Researcher: The target is a heme-binding protein from Pseudomonadota, and the binder is a nanobody.
Target sequence: MGLNLAIAITDDGGHLIAFERADATPFLAAEVAINKAWTAASFGLDTMIWNQVVAQPATAPLANHPRVMPVGGGVPIVVGGRVVGGIGISGGAAQQDHDMAVAALEAAGLEVSK
Starting binder sequence: QVQLQESGGGLVQPGGSLRLSCAASGRTFSIFFASWFRQAPGKEREFVAVALGGGDHAFYADSVQGRFTVSRDDAKNTVYLQMNSLKPEDTAVYYCAILVVRGGKLSYDYWGQGTQVTVSA

In silico complex, binder last:
């Protein structure tokens, strides 16, 4: 089954620097991909892990931030141990989006945390 | 599928310069990452440089910082590595890797055959 994806790259300040989607990609997925990249770049933390962070009572209010997207598919881009940006992918299930983001970084020869 | 071809290597004296090219074949597409790696005989492949998005966000290994520059020419679907002030320790086969997105689909296009750079006194 083919997926209709949205794919976004941000810099380390969370600014969008690359974006593309399929024509059939639902419009929400475009904004979600952008916010996943932003969210991952902010603290250098996968949005899959952010999902766990916002499940805790002390940090649950972070899910109310208009840009925090605590759904798998966002991964920080790391060079030399420093976060230099984020990648965000949306259009599949959260685990699929996460795995695609990791694969993209690995294919480019970049560090993937953990 | 996108095919990559590295070129521009050669023999050069210390202090010299070379410009490597990484040409991607195929129709118009967006380059999201462009990275360069190198592998010297008997050593592990090592990261050299990466450019994110349109190329203004480039990052380098400490060993090449200030000497190497990544750039690109979107009209030619080509990524460049400008190598200045070359040293014998830069001797290696150089490879490029590009993440390409077209029509909302990822294409994981990996390094080609590489191009040899030899820096000898």
């Amino acid at each position: 089954m083919g997926l209709n994806l949205a794919i976004a790259i941000t810099d380390d300040g969370g600014h969008l620097i690359a974006f593309e989607r399929a024509d059939a990609t639902p419009f929400l997925a475009a904004e979600v991909a952008i916010n996943k990249a932003w969210t991952a770049a902010s603290f250098g933390l996968d949005t899959m892990i952010w999902n766990q962070v916002v499940a805790q009572p002390a940090t649950a209010p972070l899910a109310n931030h208009p840009r925090v997207m605590p759904v798998g598919g966002g991964v920080p881009i790391v060079v030399g141990g420093r976060v230099v940006g984020g990648i965000g992918i949306s259009g599949g299930a959260a685990q699929q989006d996460h795995d695609m983001a990791v694969a993209a970084l690995e294919a480019a020869g970049l560090e993937v945390s953990k | 599928q996108v095919q990559l071809q590295e070129s521009g290597g050669g023999l050069v004296q210390p202090g010299g310069s070379l410009r490597l090219s990484c040409a991607a074949s195929g129709r118009t597409f967006s380059i999201f990452f462009a990275s360069w790696f190198r592998q010297a005989p008997g050593k592990e492949r090592e990261f050299v440089a990466v450019a994110l998005g349109g190329g203004d966000h480039a990052f380098y290994a400490d060993s090449v910082q200030g000497r190497f520059t990544v750039s690109r020419d979107d009209a030619k679907n080509t990524v460049y590595l400008q190598m200045n002030s070359l040293k014998p320790e830069d001797t290696a086969v150089y490879y490029c890797a590009i993440l390409v997105v077209r029509g909302g689909k990822l294409s994981y296009d990996y390094w080609g055959q590489g191009t040899q750079v030899t820096v000898s006194a």
The structures and the binding changes alike are computed: each variant is judged by how a structure prediction model scores its interface, and nothing here is measured.

Researcher: The first trial is G104->V, in CDR3 of the starting design. Does this mutation cost us anything in binding to the target?

Modeller: Yes, the model predicts a large loss, so the starting design remains the best design so far. Numbers here simply count along each chain. The binder's G104 lies lightly against the target's L5, I7, E20, R21 and A22. With valine there, the model can't settle on a placement, so the new contacts can't be read. Glycine has no side chain, and valine's added bulk may be hard to fit in so close a spot.

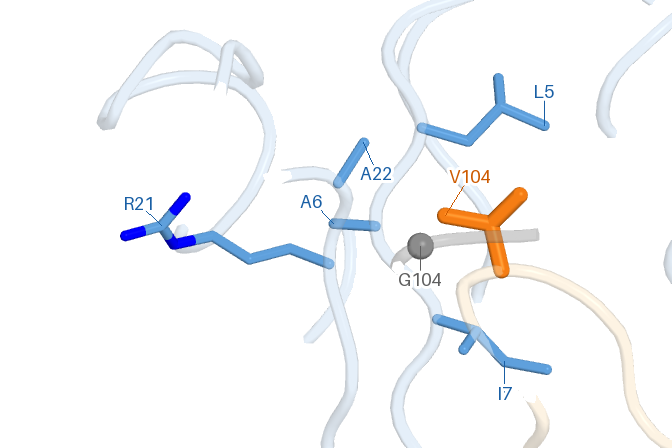
Close-up of G104->V near the target's L5, I7, R21 and A22, with the old side chain gray, the new one orange and the target's residues blue. Each close-up shows one of several predicted models, with close polar atoms joined by dashes; the discussion ignores those that don't recur across predictions.

Researcher: Next, S30->R/F59->W/L99->V, one mutation in each of the three CDRs. Is predicted binding to the target lower or higher after them?

Modeller: Higher, by prediction, and all three are carried forward. In CDR1, S30 only grazes the target's E20, while R30 packs against it and forms a salt bridge, pairing positive with negative charge. In CDR2, W59 keeps F59's contacts with the target's V79 and V84. In CDR3, L99 touches the target's A104, and the smaller V99 reaches A104, A107 and A108. The charge pair is a likely contributor, but the three came together, so none can be given the credit.

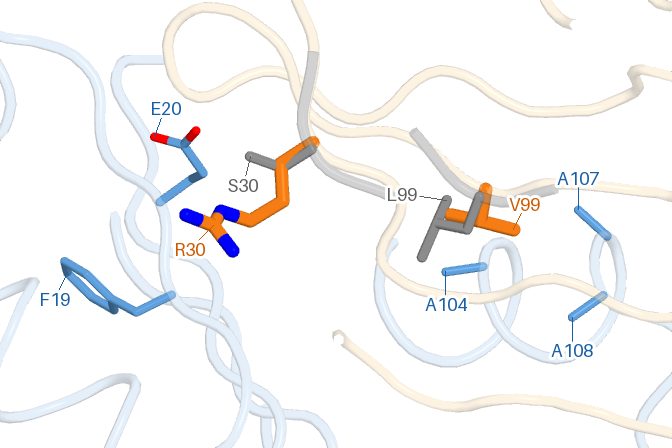
Close-up of L99->V and S30->R, with the target's F19, E20, A104, A107 and A108.

Researcher: G104->V again, now on the improved background. Is it harmful or helpful to the complex with the target?

Modeller: Harmful, and the predicted drop is again large; the mutation is dropped. This time the model does place V104, and it packs against the target's A22. Elsewhere, though, the binder's F33 loses the target's L110 and its L106 loses the target's A104. One gained contact doesn't make up for whatever the extra bulk disturbs, if bulk is indeed the problem.

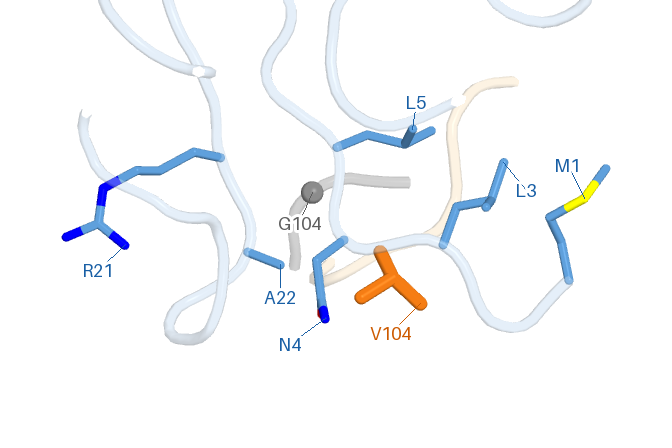
Close-up of G104->V on the new background, with the target's L3, L5, R21 and A22.

Researcher: Now S35->Y, in CDR1. Does this mutation cost us anything in binding to the target?

Modeller: Yes, a large loss is predicted, and S35 stays. The serine's side chain hydrogen-bonds to the backbone of the target's A108. With tyrosine, the model finds no placement it trusts, so the fate of that bond is unknown. Tyrosine can also hydrogen-bond, but it is far larger, and size is the likelier obstacle.

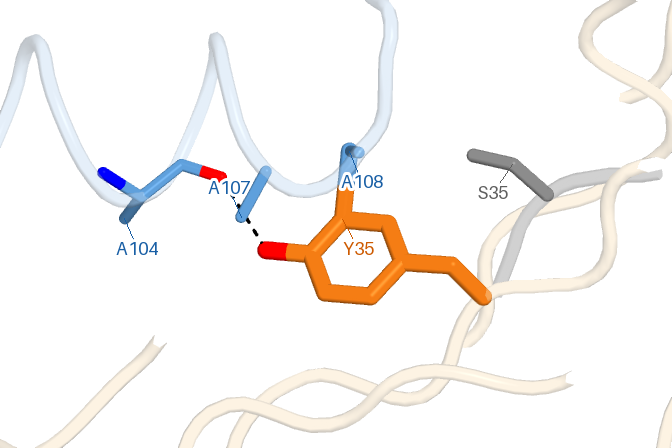
Close-up of S35->Y, with the target's A104, A107 and A108.

Researcher: G103->P, in CDR3, right beside G104. Is predicted binding lower or higher after it?

Modeller: Higher, the model predicts, and P103 joins the best design so far. G103 only skims the target's R21 and A22, whereas P103 packs on A22. Other contacts shift too: the binder's F33 gains the target's A104 but gives up I77 and I87, S35 now packs on A108, and F47 on G109. Proline is more rigid than glycine, so it may hold the loop in a useful shape, though the contacts alone can't show that.

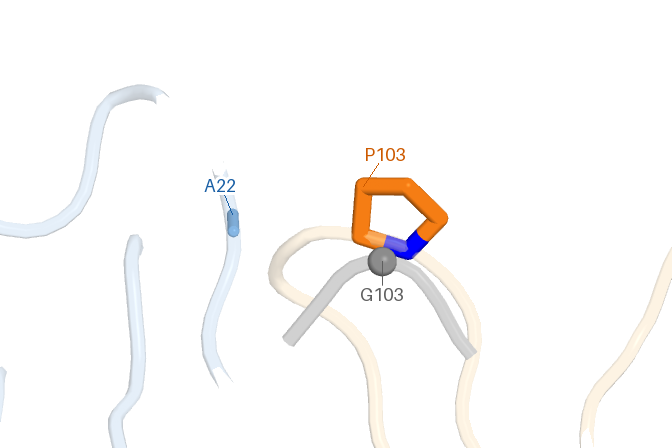
Close-up of G103->P beside the target's A22.

Researcher: With P103 in place, G104->V is tried once more. Harmful or helpful to the complex?

Modeller: Harmful, with another large predicted drop, so G104 is kept. The backbone of V104 does gain a hydrogen bond with the backbone of the target's L3, but P103 loses its packing on the target's A22. Across three backgrounds the prediction is the same, which suggests the trouble lies at position 104 itself rather than in its surroundings.

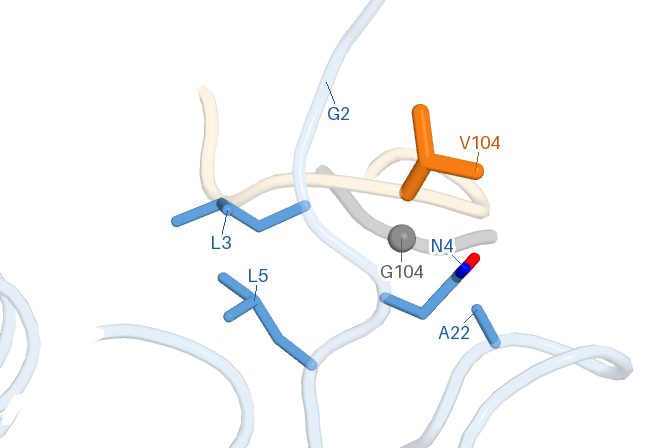
Close-up of G104->V next to P103, with the target's L3, N4, L5 and A22.

Researcher: R30->L/F33->L/A97->I comes next: two CDR1 positions and one at the start of CDR3. Does it cost us anything in binding to the target?

Modeller: Yes, a large loss is predicted, and none of the three is kept. L30 has no charge, so the salt bridge with the target's E20 is gone. L33 holds on to the target's I9 and A108 but loses A104, L105 and L110, which the larger phenylalanine covers. I97 does gain packing on A108. The lost charge pair and the lost aromatic surface both fit the drop, but the trial can't separate them.

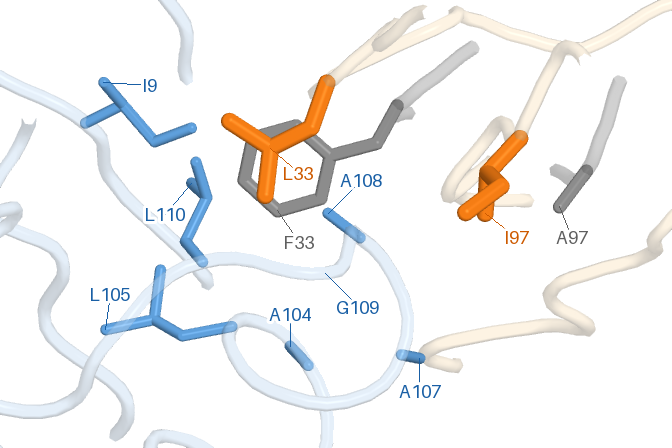
Close-up of F33->L and A97->I, with the target's I9, A104, L105, A108 and L110.

Researcher: G104->S puts a much smaller side chain than valine at that CDR3 position. Is predicted binding lower or higher?

Modeller: Lower, and by a large margin in the model, so glycine stays. G104 lies lightly along the target's L3, N4, L5 and A22; S104 makes only slight contact with M1 and L3. Even a small polar side chain is predicted to be too much here, so the spot may have room for none at all.

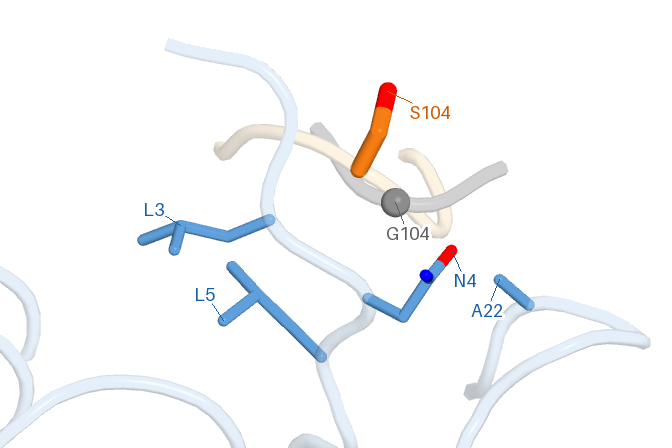
Close-up of G104->S, with the target's L3, N4, L5 and A22.

Researcher: P103->L, in CDR3, swaps the proline for a flexible hydrophobic residue. Harmful or helpful to the complex?

Modeller: Harmful, by prediction, and P103 remains. L103 merely brushes the target's E20, R21 and A22, where proline packs on A22. The contacts that came with proline also go: the binder's F33 on the target's A104, S35 on A108 and F47 on G109. Leucine is just as greasy, so hydrophobicity alone doesn't seem to be what this position needs; proline's rigidity may matter.

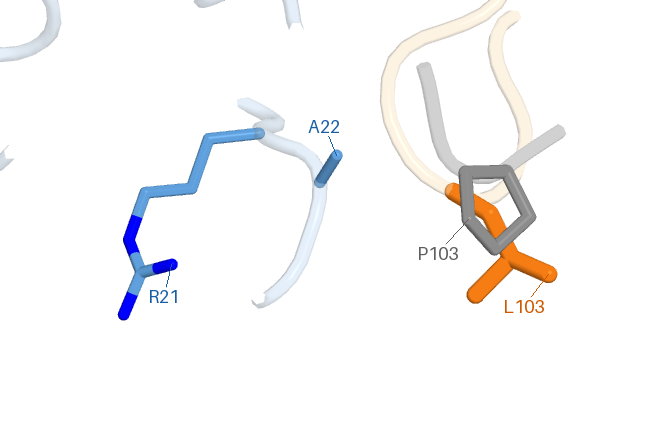
Close-up of P103->L, with the target's R21 and A22.

Researcher: Y108->W, near the end of CDR3, trades one aromatic for a larger one. Does it cost us anything in binding to the target?

Modeller: Yes, the predicted loss is large, and Y108 is retained. Oddly, W108 packs on the same two target residues as tyrosine, A103 and A107. Around it, P103 lets go of the target's A22 and L52 of its I9. Tryptophan's extra size may be awkward here, but the contacts don't really account for so big a drop.

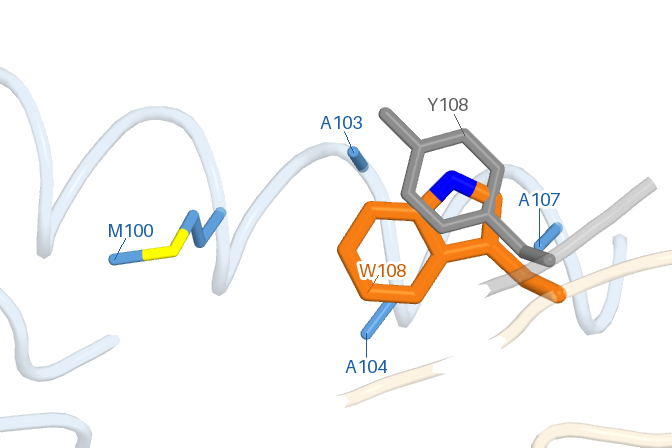
Close-up of Y108->W, with the target's M100, A103, A104 and A107.

Researcher: W59->F/V99->L/V101->F covers one CDR2 position and two in CDR3. Is predicted binding lower or higher?

Modeller: Lower, with a large predicted drop, and all three are set aside. W59 spans the target's I17, I77, V79, V84 and L110; the smaller F59 keeps only V79 and V84. L99 trades the target's A107 for A104. F101 actually spreads out, from E20 alone to L5, I7, E20 and R21. The shrunken hydrophobic patch at 59 is a plausible cause, but the others can't be cleared.

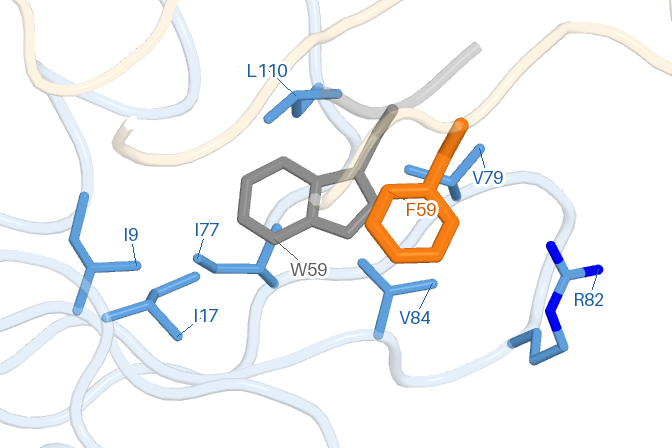
Close-up of W59->F, with the target's I17, I77, V79, V84 and L110.

Researcher: Y108->P, at the CDR3 position just tested with tryptophan. Harmful or helpful to the complex?

Modeller: Harmful, the model predicts, though the loss isn't as great as with tryptophan. Y108 stays in the best design so far. P108 has no lasting contact with the target, so the packing on its A103 and A107 disappears, and the binder's neighboring D109 only partly fills in, against A107. Losing the aromatic ring is the simplest explanation.

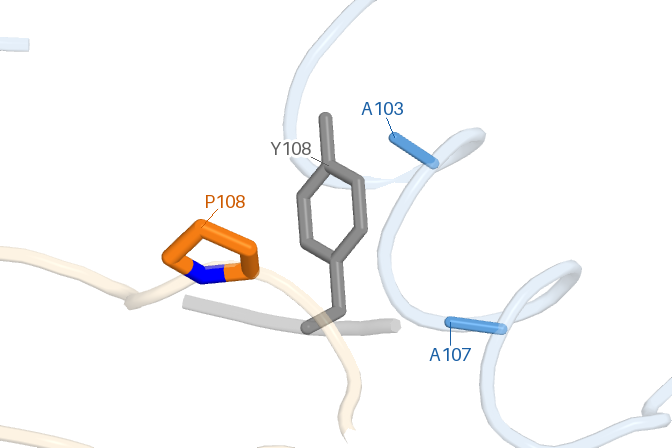
Close-up of Y108->P, with the target's A103 and A107.

Researcher: G54->M/G55->I/V101->N fills out two CDR2 glycines and puts a polar residue in CDR3. Does it cost us anything in binding to the target?

Modeller: Yes, some predicted binding is lost, and the three are discarded. Yet the new residues make more contact: M54 packs on the target's E20, I55 on its I17, and N101 adds a hydrogen bond to E20 while still packing there. Against that, W59 loses the target's L110, F32 its A18 and P103 its A22. The newcomers may disturb better-placed neighbors, but the trial can't say which one does.

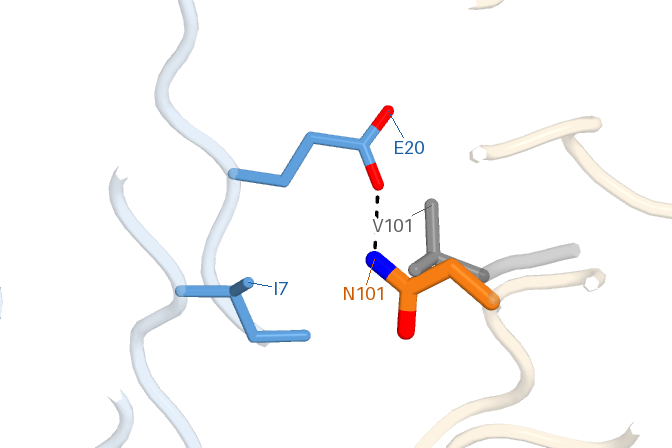
Close-up of V101->N, with the target's I7 and E20.

Researcher: L52->V, in CDR2, is a small trim of a hydrophobic side chain. Is predicted binding lower or higher?

Modeller: Higher, by prediction, and V52 is carried forward. It packs on the same target residues as L52 did, I9 and I17, and the one listed change is a loss, P103's packing on the target's A22. The contacts don't explain the gain. Perhaps the shorter side chain simply fits more comfortably.

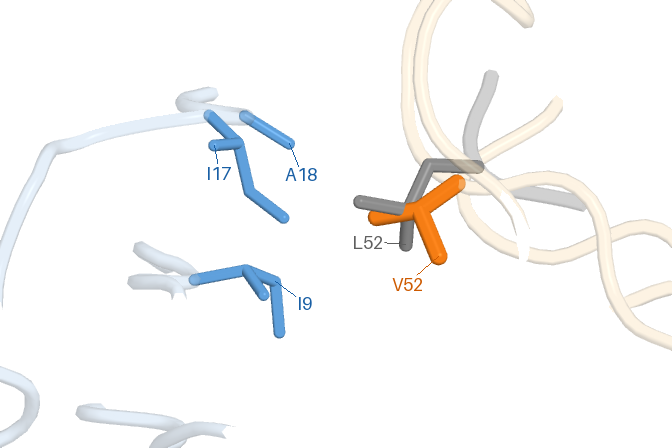
Close-up of L52->V, with the target's I9, I17 and A18.

Researcher: W59->R places a positive charge in CDR2. Harmful or helpful to the complex?

Modeller: Harmful, with a large predicted loss, so W59 is kept. R59 still packs on the target's V79 and V84 but gives up I17, I77 and L110, and it sits close to the target's R82. Two positive charges repel, and a charged side chain is a poor substitute for tryptophan on a greasy surface.

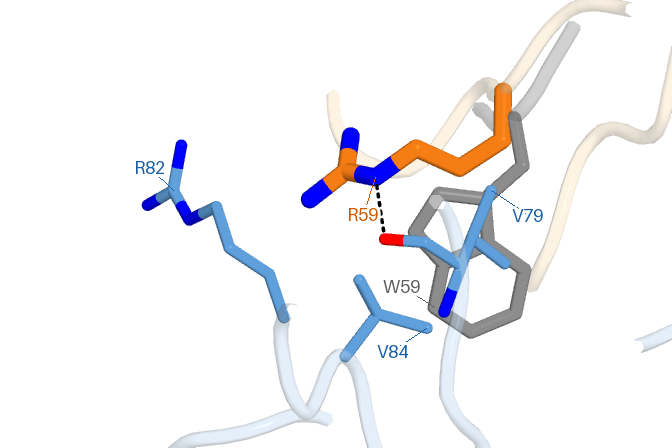
Close-up of W59->R, with the old binder laid onto the new pose and the target's V79, R82 and V84 shown.

Researcher: L106->F, in CDR3, enlarges a hydrophobic residue. Does it cost us anything in binding to the target?

Modeller: Yes, binding is predicted to fall, and L106 stays. On paper the contacts improve: L106 packs on the target's I7 alone, while F106 reaches I7, I89 and A104. The only listed loss is the binder's F33 on the target's L105. The ring may be too bulky for its surroundings, but the contacts don't settle it.

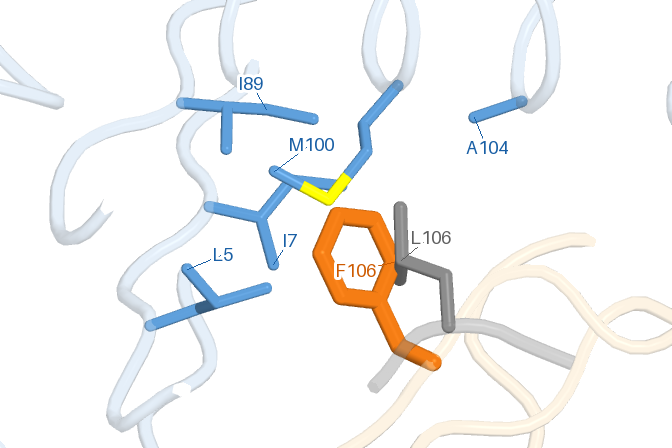
Close-up of L106->F, with the target's I7, I89 and A104.

Researcher: F32->L, in CDR1, takes an aromatic ring away. Is predicted binding lower or higher?

Modeller: Higher, the model predicts, and L32 enters the best design so far. F32 packs on the target's I7, I9, A18, F19 and E20; L32 keeps only I7 and I9. In CDR3, V99 gains the target's A108 and V101 gains I7, while W59 loses V79. The smaller side chain may let those valines settle closer, though that is only an inference.

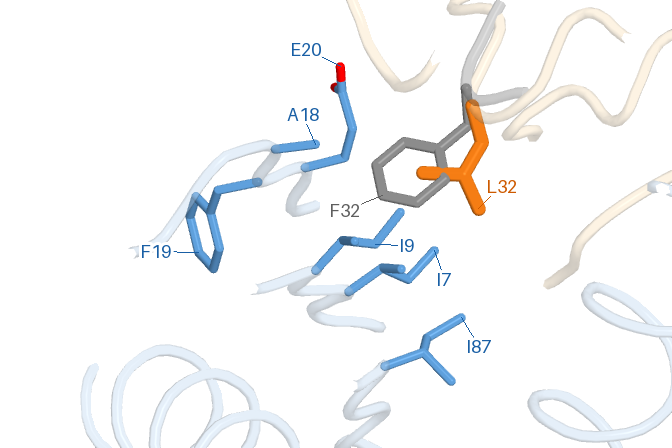
Close-up of F32->L, with the target's I7, I9, A18, F19 and E20.

Researcher: Which design is the overall best, then?

Modeller: The one that now carries S30->R, F32->L, L52->V, F59->W, L99->V and G103->P. It is predicted to bind far better than the starting design.
Final binder sequence: QVQLQESGGGLVQPGGSLRLSCAASGRTFRILFASWFRQAPGKEREFVAVAVGGGDHAWYADSVQGRFTVSRDDAKNTVYLQMNSLKPEDTAVYYCAIVVVRPGKLSYDYWGQGTQVTVSA

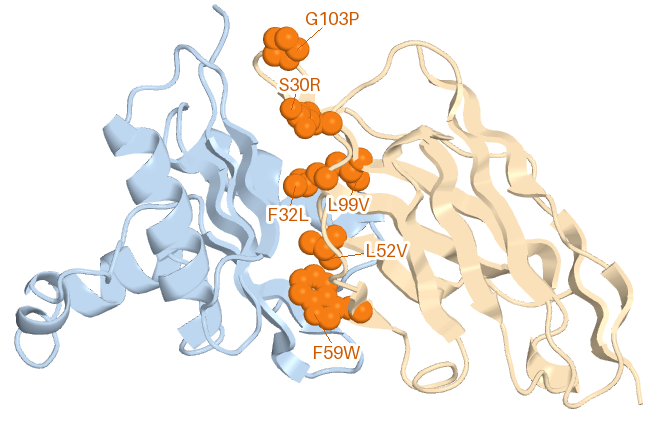
The whole final complex, with the target pale blue, the binder pale orange and the side chains that differ from the start as orange spheres.

Researcher: What does this target want from a binder?

Modeller: Mostly a well-fitted hydrophobic surface. The predictions favor a broad aromatic at 59, where tryptophan covers the target's I17, I77, V84 and L110; arginine alone fails there, and phenylalanine fails in company. F33 probably matters too, though it was only tested alongside other changes. At 32, 52 and 106, the smaller aliphatic does better than the larger side chain tried: leucine, valine and leucine.

At 30, a positive charge suits the target's E20, though that evidence comes from combined mutations. Near the target's R82, avoid adding another positive charge; the binder's D62 forms a salt bridge with it in the final model. Keep the small serine at 35, which hydrogen-bonds to the backbone of A108, and the tyrosine at 108, which packs on A103 and A107. In CDR3, keep proline at 103 and leave 104 as glycine, since both valine and serine are predicted to be very costly. Valines at 99 and 101 are reasonable, but were never tested alone.

Above all, don't chase contacts for their own sake: several mutations that add them are predicted to weaken binding, while trimming F32 is predicted to strengthen it.